The starting design is a 93-residue helical minibinder that sits against its target, a DUF4240 domain-containing protein from Alphaproteobacteria, mainly through its fourth helix. All structures and binding outcomes here come from computation, and none has been measured.

Target sequence: MTDDELIEAFESHRLTREAFTHEAHLRVGWIYLQRLPLGEACDTMARELLAWDVAFGLGDRYHETVTWAFMFIIHEKQLACGAKTFDAFLETNPDLMRKSPPFLAGYYKDATLESELARKNFLLPDVGR

Starting binder sequence: MKLNEILKIVMEKIIKNPEKGIELAQEVGPEAVQELINDKEARVTLKYYIKLFFDILENKEFESLEEKQAYLAFLAFLFRIEREYEEWKRRNQ

The predicted pose of the binder on its target:
């Protein structure tokens, strides 16, 4: 699936829950960051992801802090590595795929990410502060 | 003093210290959001500051990644207010 095909499928909600893996989430965010300035890319990702979640009955699971934190981290890692494709980006930054411990555990306490405040707002990192 | 004028004063202080602004913004309740939604001049003021925060993020004059992230987090807060306005508008057509 090309970048354009993935974005079109995501925005039209033809991208299924099964296909919208963690890797696909990262790729969508990375594509928006290639096409748009940081603030606009983040806003687009948040709006489209919330819309996708709502379309699949998952609206209560949308998470503002997780969404914006990953977008900021992808942006900074992309600036550092200059990858030309998402595959090269992910090969350079494989820790973004880590689930044990989850990547964001290096930035946020578990209690913080579980809070309603974090689900509704982009909180600043609180690990190592 | 009008709400939009108060908002301008608050926003200019937050631009100088966005980490403090984020802490305060996270305590904004639904009544305060509703007041912003109901005031046309305040909504125009918010749109102005959203654009200004886009310009800030583009210039890369940040002293740290923490500072940059704080500006981004405050922009996220402003966009949340815009999303709530759009929802309110839809429900009150």

On binder helix 4, Leu72 nestles among the target's Leu38, Cys42, Trp68, Phe72 and Phe122, while Lys68 and Arg83 form salt bridges with target Glu76 and Glu64, respectively. Helix 2 meets target Leu117 and Leu124, and helix 3 lies against target Pro37, Gly39 and Glu40.

Problem: Binder Gln26, on helix 2, rests against target Leu117. What does the mutation Q26R do?

Solution: Predicted affinity increases greatly, and this variant becomes the running best. Arg26 still touches Leu117, but binder Pro18 now reaches target Leu124 and binder Ile22 meets target Asn121 and Leu123, while helix 4 gives up some contact with that loop. Helix 2 may settle more favorably, though arginine's own contacts do not explain the gain.

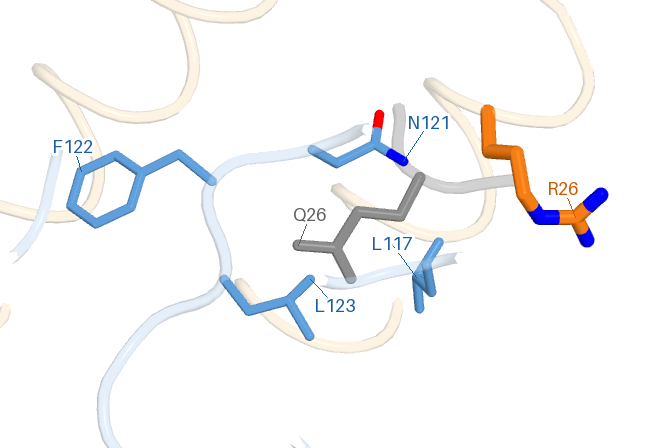
Q26R beside target Leu117 and Asn121, with the old side chain gray, the new one orange and target residues blue. Dashes in these pictures mark polar contacts in a single prediction; only those that persist from model to model count as bonds in the text.

Problem: Binder Gly29, on helix 2, has no lasting target contact, while Phe79, on helix 4, lies against target Asp43 and Trp68. How does G29A+F79S fare?

Solution: The pair is predicted to be helpful and joins Q26R in the running best. Ser79 hydrogen-bonds to Asp43 and still touches Trp68, which binder Leu75 now reaches too. A hydroxyl plausibly suits the carboxylate better than a phenyl ring does, and alanine may steady helix 2, but the contributions cannot be separated.

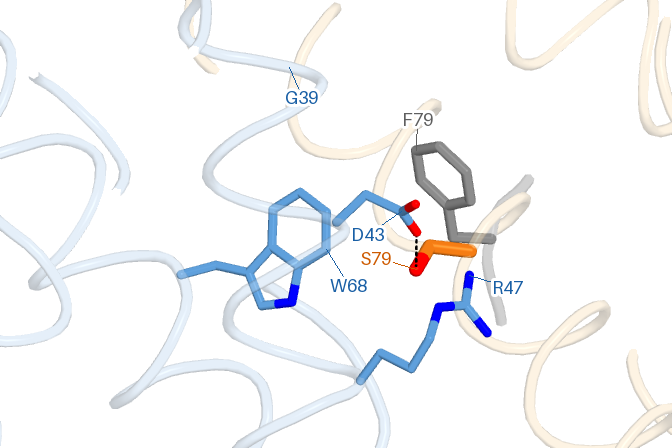
F79S with target Gly39, Asp43, Arg47 and Trp68.

Problem: On helix 3, binder Phe54 covers target Gly39, Glu40 and Asp43. What follows from F54N?

Solution: Predicted affinity holds about steady, so Phe54 stays. Asn54 touches Gly39 and hydrogen-bonds to the Glu40 backbone, perhaps making up for the lost ring.

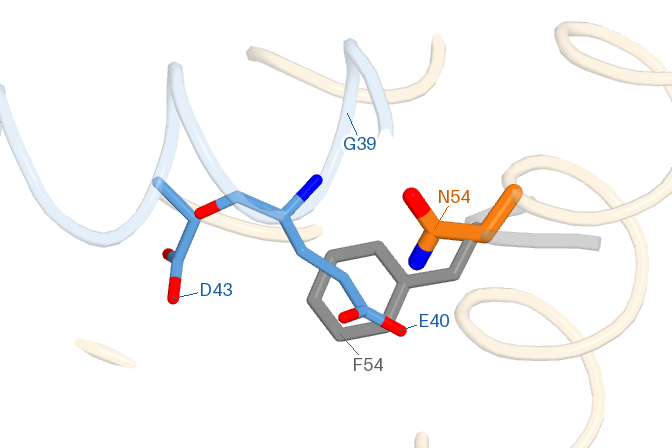
F54N near target Gly39, Glu40 and Asp43.

Problem: Binder Arg26 touches target Leu117, and Gln69, on binder helix 4, touches target Phe72, Leu124 and Pro125. What happens when R26D+Q69E makes both acidic?

Solution: The change is predicted to be harmless, and the running best stands. Both positions keep their packing partners, with Asp26 adding a hydrogen bond to target Asn121 and Glu69 a salt bridge to target Arg129. These bonds may only repay the cost of drawing charged groups away from water.

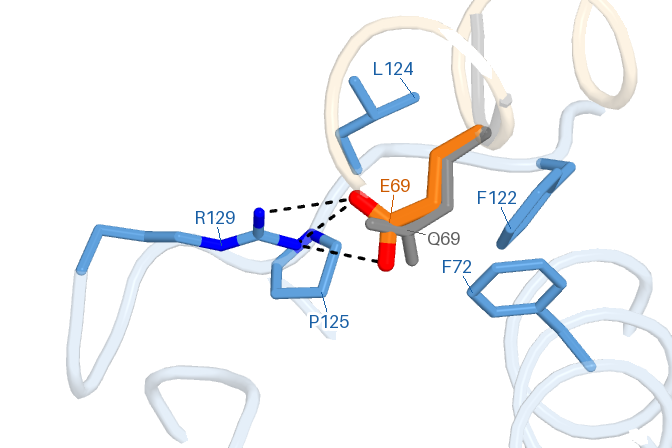
Q69E among target Phe72, Leu124, Pro125 and Arg129.

Problem: R26I puts a branched hydrocarbon where binder Arg26 meets target Leu117. Does that matter?

Solution: Predicted affinity hardly moves, and Arg26 is retained. Ile26 touches target Leu117 and Asn121, suggesting that this contact does not require a positive charge.

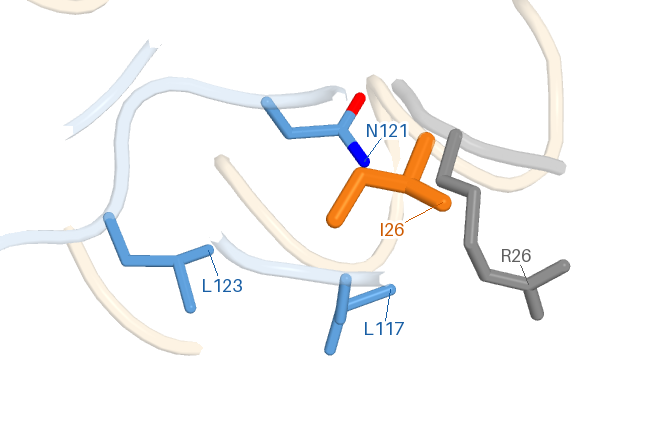
R26I with target Leu117, Asn121 and Leu123.

Problem: Midway along binder helix 4, Leu75 contacts target Gly39 and Trp68, and Ala76 faces target Trp68 and Phe122. What is the effect of L75W+A76R?

Solution: Predicted affinity decreases sharply, and the variant is dropped. It cannot be placed reliably on the target, so its contacts are unknown. Crowding around Trp68 is a reasonable guess, and either larger side chain could be responsible.

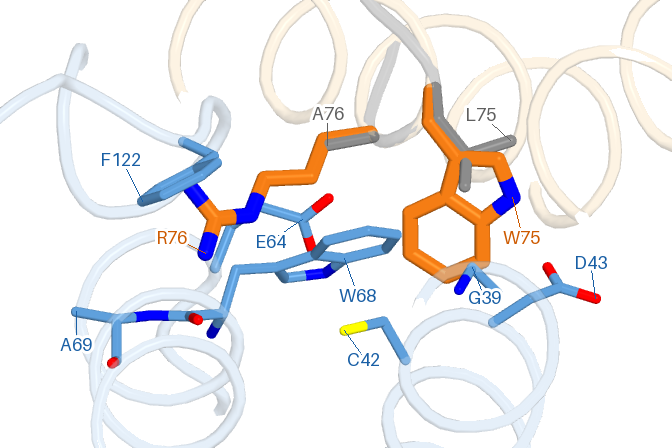
L75W+A76R laid onto the earlier design's pose, with target Gly39, Trp68 and Phe122.

Problem: Binder Val44, on helix 3, makes no consistent target contact, and binder Ala73 only grazes target Phe122 and Leu124. What comes of V44E+A73M?

Solution: The pair is predicted to be neutral and is not kept. Met73 lies against target Phe122, Leu123 and Leu124, while Glu44 finds no partner. There seems to be room at position 73, though filling it brings no evident gain in this pairing.

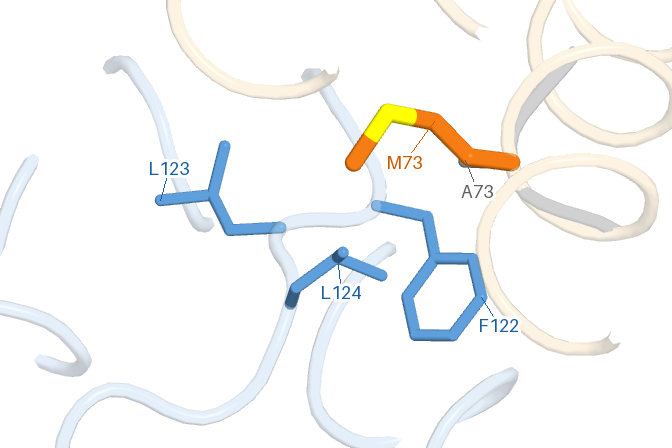
A73M beside target Phe122, Leu123 and Leu124.

Problem: Binder Leu57, on helix 3, brushes target Leu38 and Gly39, and binder Glu82 sits near the similarly charged target Asp43. How does L57I+E82M compare?

Solution: Predicted affinity is about the same, leaving the running best in place. Ile57 settles against Leu38, and Met82 removes the charge pairing without gaining a contact. Any benefit may be offset elsewhere, since binder Lys68 loses its hydrogen bond to target His75.

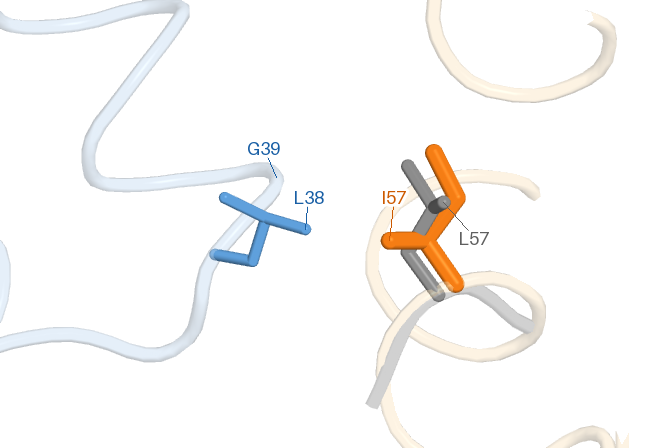
L57I next to target Leu38 and Gly39.

Problem: Binder Lys68 lies on target Phe72, hydrogen-bonds to His75 and pairs with Glu76. Further along helix 4, binder Arg80 hydrogen-bonds to the target's Asn121 and Lys120 backbone. What does K68F+R80H do?

Solution: It is predicted to be harmful and is set aside. Phe68 touches target Leu38 instead, and His80 only skims target Glu64 and Lys120. The lost polar bonds are the likely cost, although neither mutation is tested alone.

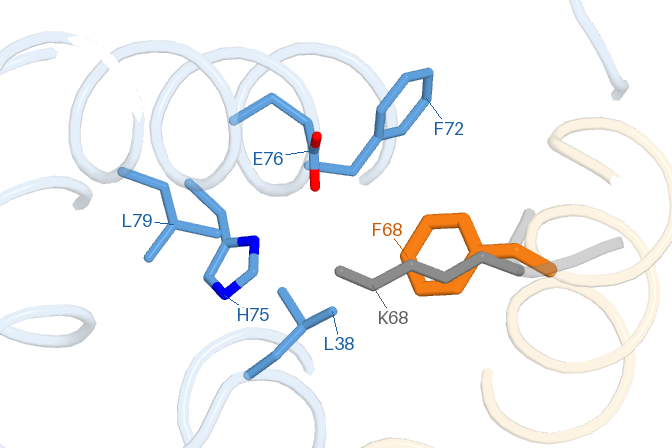
K68F with target Leu38, Phe72, His75 and Glu76.

Problem: Binder Pro18, on helix 2, touches target Leu124, and binder Ala76 sits against target Trp68 and Phe122. Where does P18A+A76L lead?

Solution: A large decrease in predicted affinity rules it out, and no dependable bound arrangement emerges. Leucine matches the aromatic rings chemically, so its size may be the trouble, though losing the proline could also contribute.

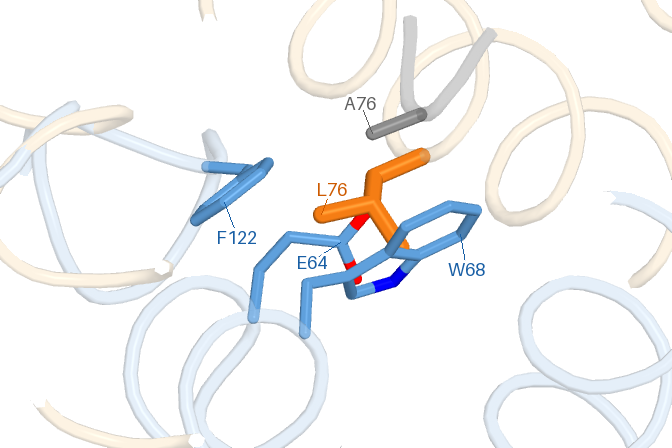
A76L overlaid on the earlier design's pose, with target Glu64, Trp68 and Phe122.

Problem: Binder Arg26 contacts target Leu117, while binder Ala70 just reaches target Leu124. What about R26D+A70S?

Solution: Predicted affinity is essentially unchanged, and neither mutation is adopted. Asp26 again hydrogen-bonds to target Asn121, and Ser70 stays at the fringe of Leu124, probably too peripheral to matter.

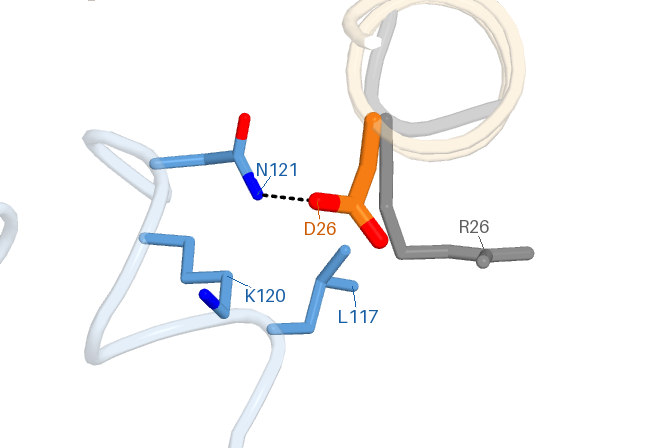
R26D near target Leu117, Lys120 and Asn121.

Problem: A76M alone puts a flexible side chain where the binder's alanine meets target Trp68 and Phe122. How does the interface respond?

Solution: The mutation is predicted to be very harmful, so Ala76 stays. Met76 touches both rings and target Glu64, but binder Leu72 loses target Leu38 and Cys42. The extra bulk probably props helix 4 away from the surface, which would also fit the arginine and leucine variants at this position.

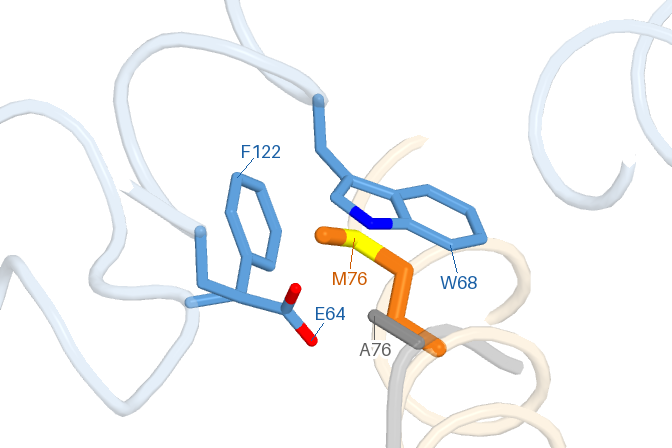
A76M with target Glu64, Trp68 and Phe122.

Problem: Binder Glu66, early in helix 4, forms a salt bridge with target Arg129, and binder Arg80 hydrogen-bonds to target Lys120 and Asn121. What results from E66Y+R80E?

Solution: The pair is predicted to be harmless but does not replace the running best. Tyr66 lies against target Leu124 and Arg129, while Glu80 scarcely reaches the target. Either Arg80's bonds are dispensable or the tyrosine compensates for them.

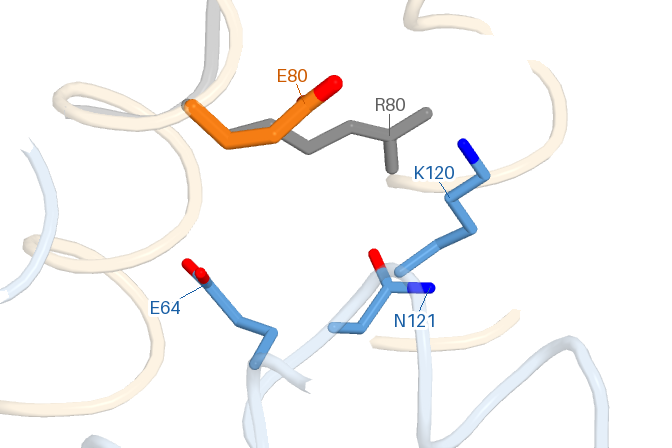
R80E beside target Glu64, Lys120 and Asn121.

Problem: Binder Lys40, on helix 3, has no regular target partner, whereas binder Ala76 meets target Trp68 and Phe122. How does K40P+A76R turn out?

Solution: Predicted affinity decreases steeply, and the variant, which has no trustworthy placement, is discarded. Proline may disrupt helix 3, but A76M suggests that bulk at position 76 could be enough.

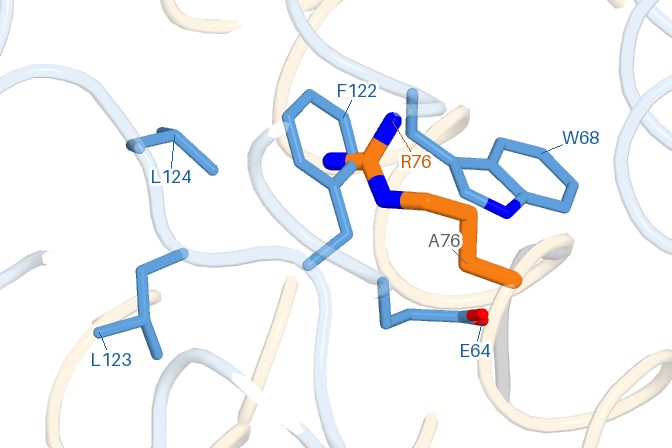
A76R superimposed on the earlier design's pose, with target Glu64, Trp68 and Phe122.

Problem: Binder Arg26 rests on target Leu117, and binder Leu75 on target Gly39 and Trp68. What changes with R26E+L75A?

Solution: Little changes in predicted affinity, and the running best carries on. Glu26 touches target Leu117 and Lys120 and hydrogen-bonds to Asn121, while Ala75 only grazes Trp68. Leu75's packing appears modest in value, unless the glutamate masks its loss.

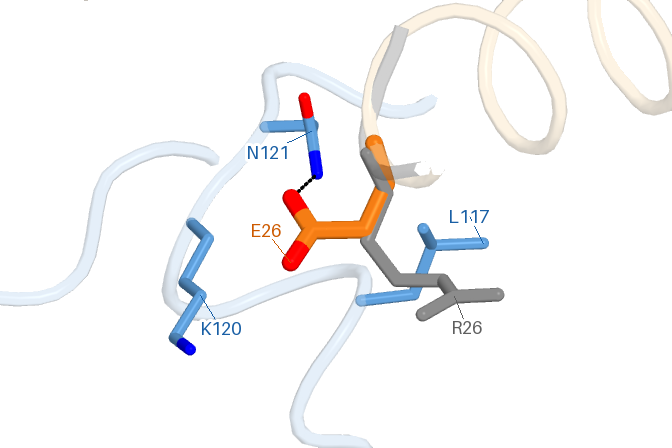
R26E with target Leu117, Lys120 and Asn121.

Problem: Binder Arg80 bonds to target Lys120 and Asn121. A turn later, binder Arg83 lies across target Ala46 and Arg47 and pairs with Glu64. What does R80E+R83I bring?

Solution: The combination is predicted to be severely harmful and is rejected, with no reliable structure to inspect. Since R80E is tolerated alongside E66Y, suspicion falls on losing the Arg83 salt bridge, or on removing both positive charges while adding an acid near target Glu64.

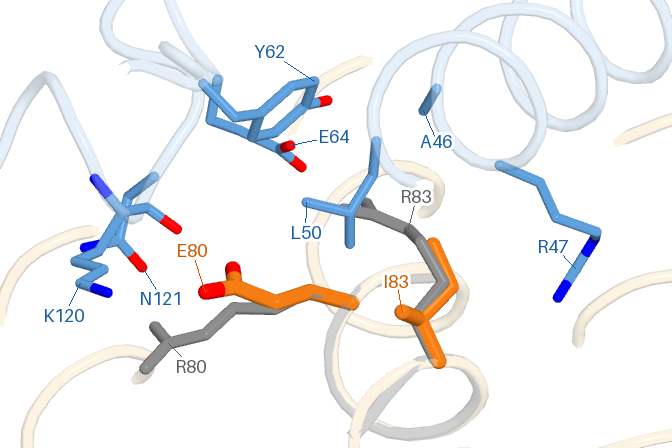
R80E+R83I laid onto the earlier design's pose, with target Ala46, Arg47, Glu64 and Asn121.

Problem: Binder Ile22, on helix 2, contacts target Asn121 and Leu123, and binder Leu75 contacts target Gly39 and Trp68. How does I22R+L75V perform?

Solution: Predicted affinity decreases, so the variant is not kept. Arg22 retains only Leu123, and Val75 only Trp68. Because alanine is tolerated at position 75 in another pairing, the charged replacement for Ile22 is the likelier cause, though it is not isolated.

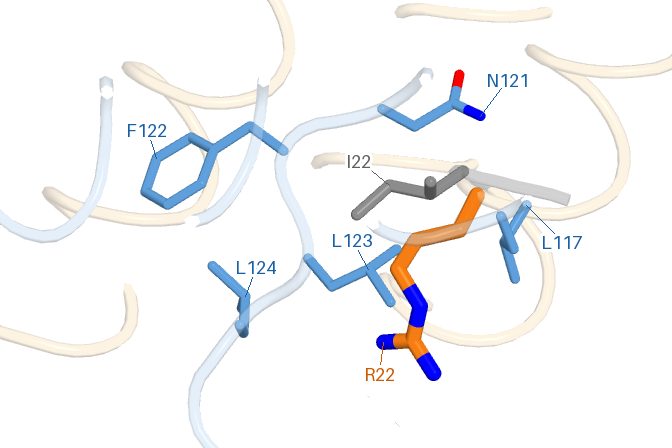
I22R among target Leu117, Asn121, Leu123 and Leu124.

The best design overall is Q26R+G29A+F79S, with a confidently modelled interface and far higher predicted affinity than the start.

Final binder sequence: MKLNEILKIVMEKIIKNPEKGIELAREVAPEAVQELINDKEARVTLKYYIKLFFDILENKEFESLEEKQAYLAFLAFLSRIEREYEEWKRRNQ

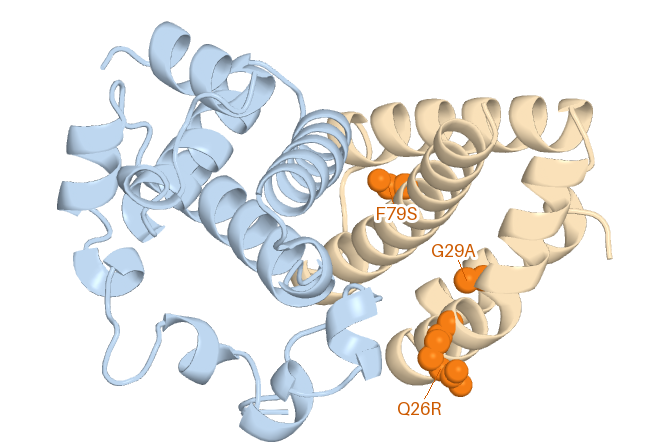
The final complex, with the target pale blue, the binder pale orange and side chains that differ from the start as orange spheres.

For this target, the predictions favor a binder helix lying close against the hydrophobic patch around target Trp68 and Phe122, with Leu72 at its center and a very small side chain, alanine, at position 76. They also favor basic residues on either side, binder Lys68 facing target Glu76 and binder Arg83 facing target Glu64, although that evidence comes from paired mutations. Near target Asp43, a small hydrogen-bonding serine at binder position 79 is favored in combination with Ala29.

On binder helix 2, hydrophobic Ile22 appears worth keeping, and arginine is strongly preferred to glutamine at position 26, though variants with isoleucine or an acid there do about as well as arginine. Binder positions 54, 69 and 73 accept other side chains without evident gain. The changes to avoid are removing the polar bonds of Lys68 and Arg80 together, stripping the positive charge from both Arg80 and Arg83, and, most clearly, adding bulk at position 76.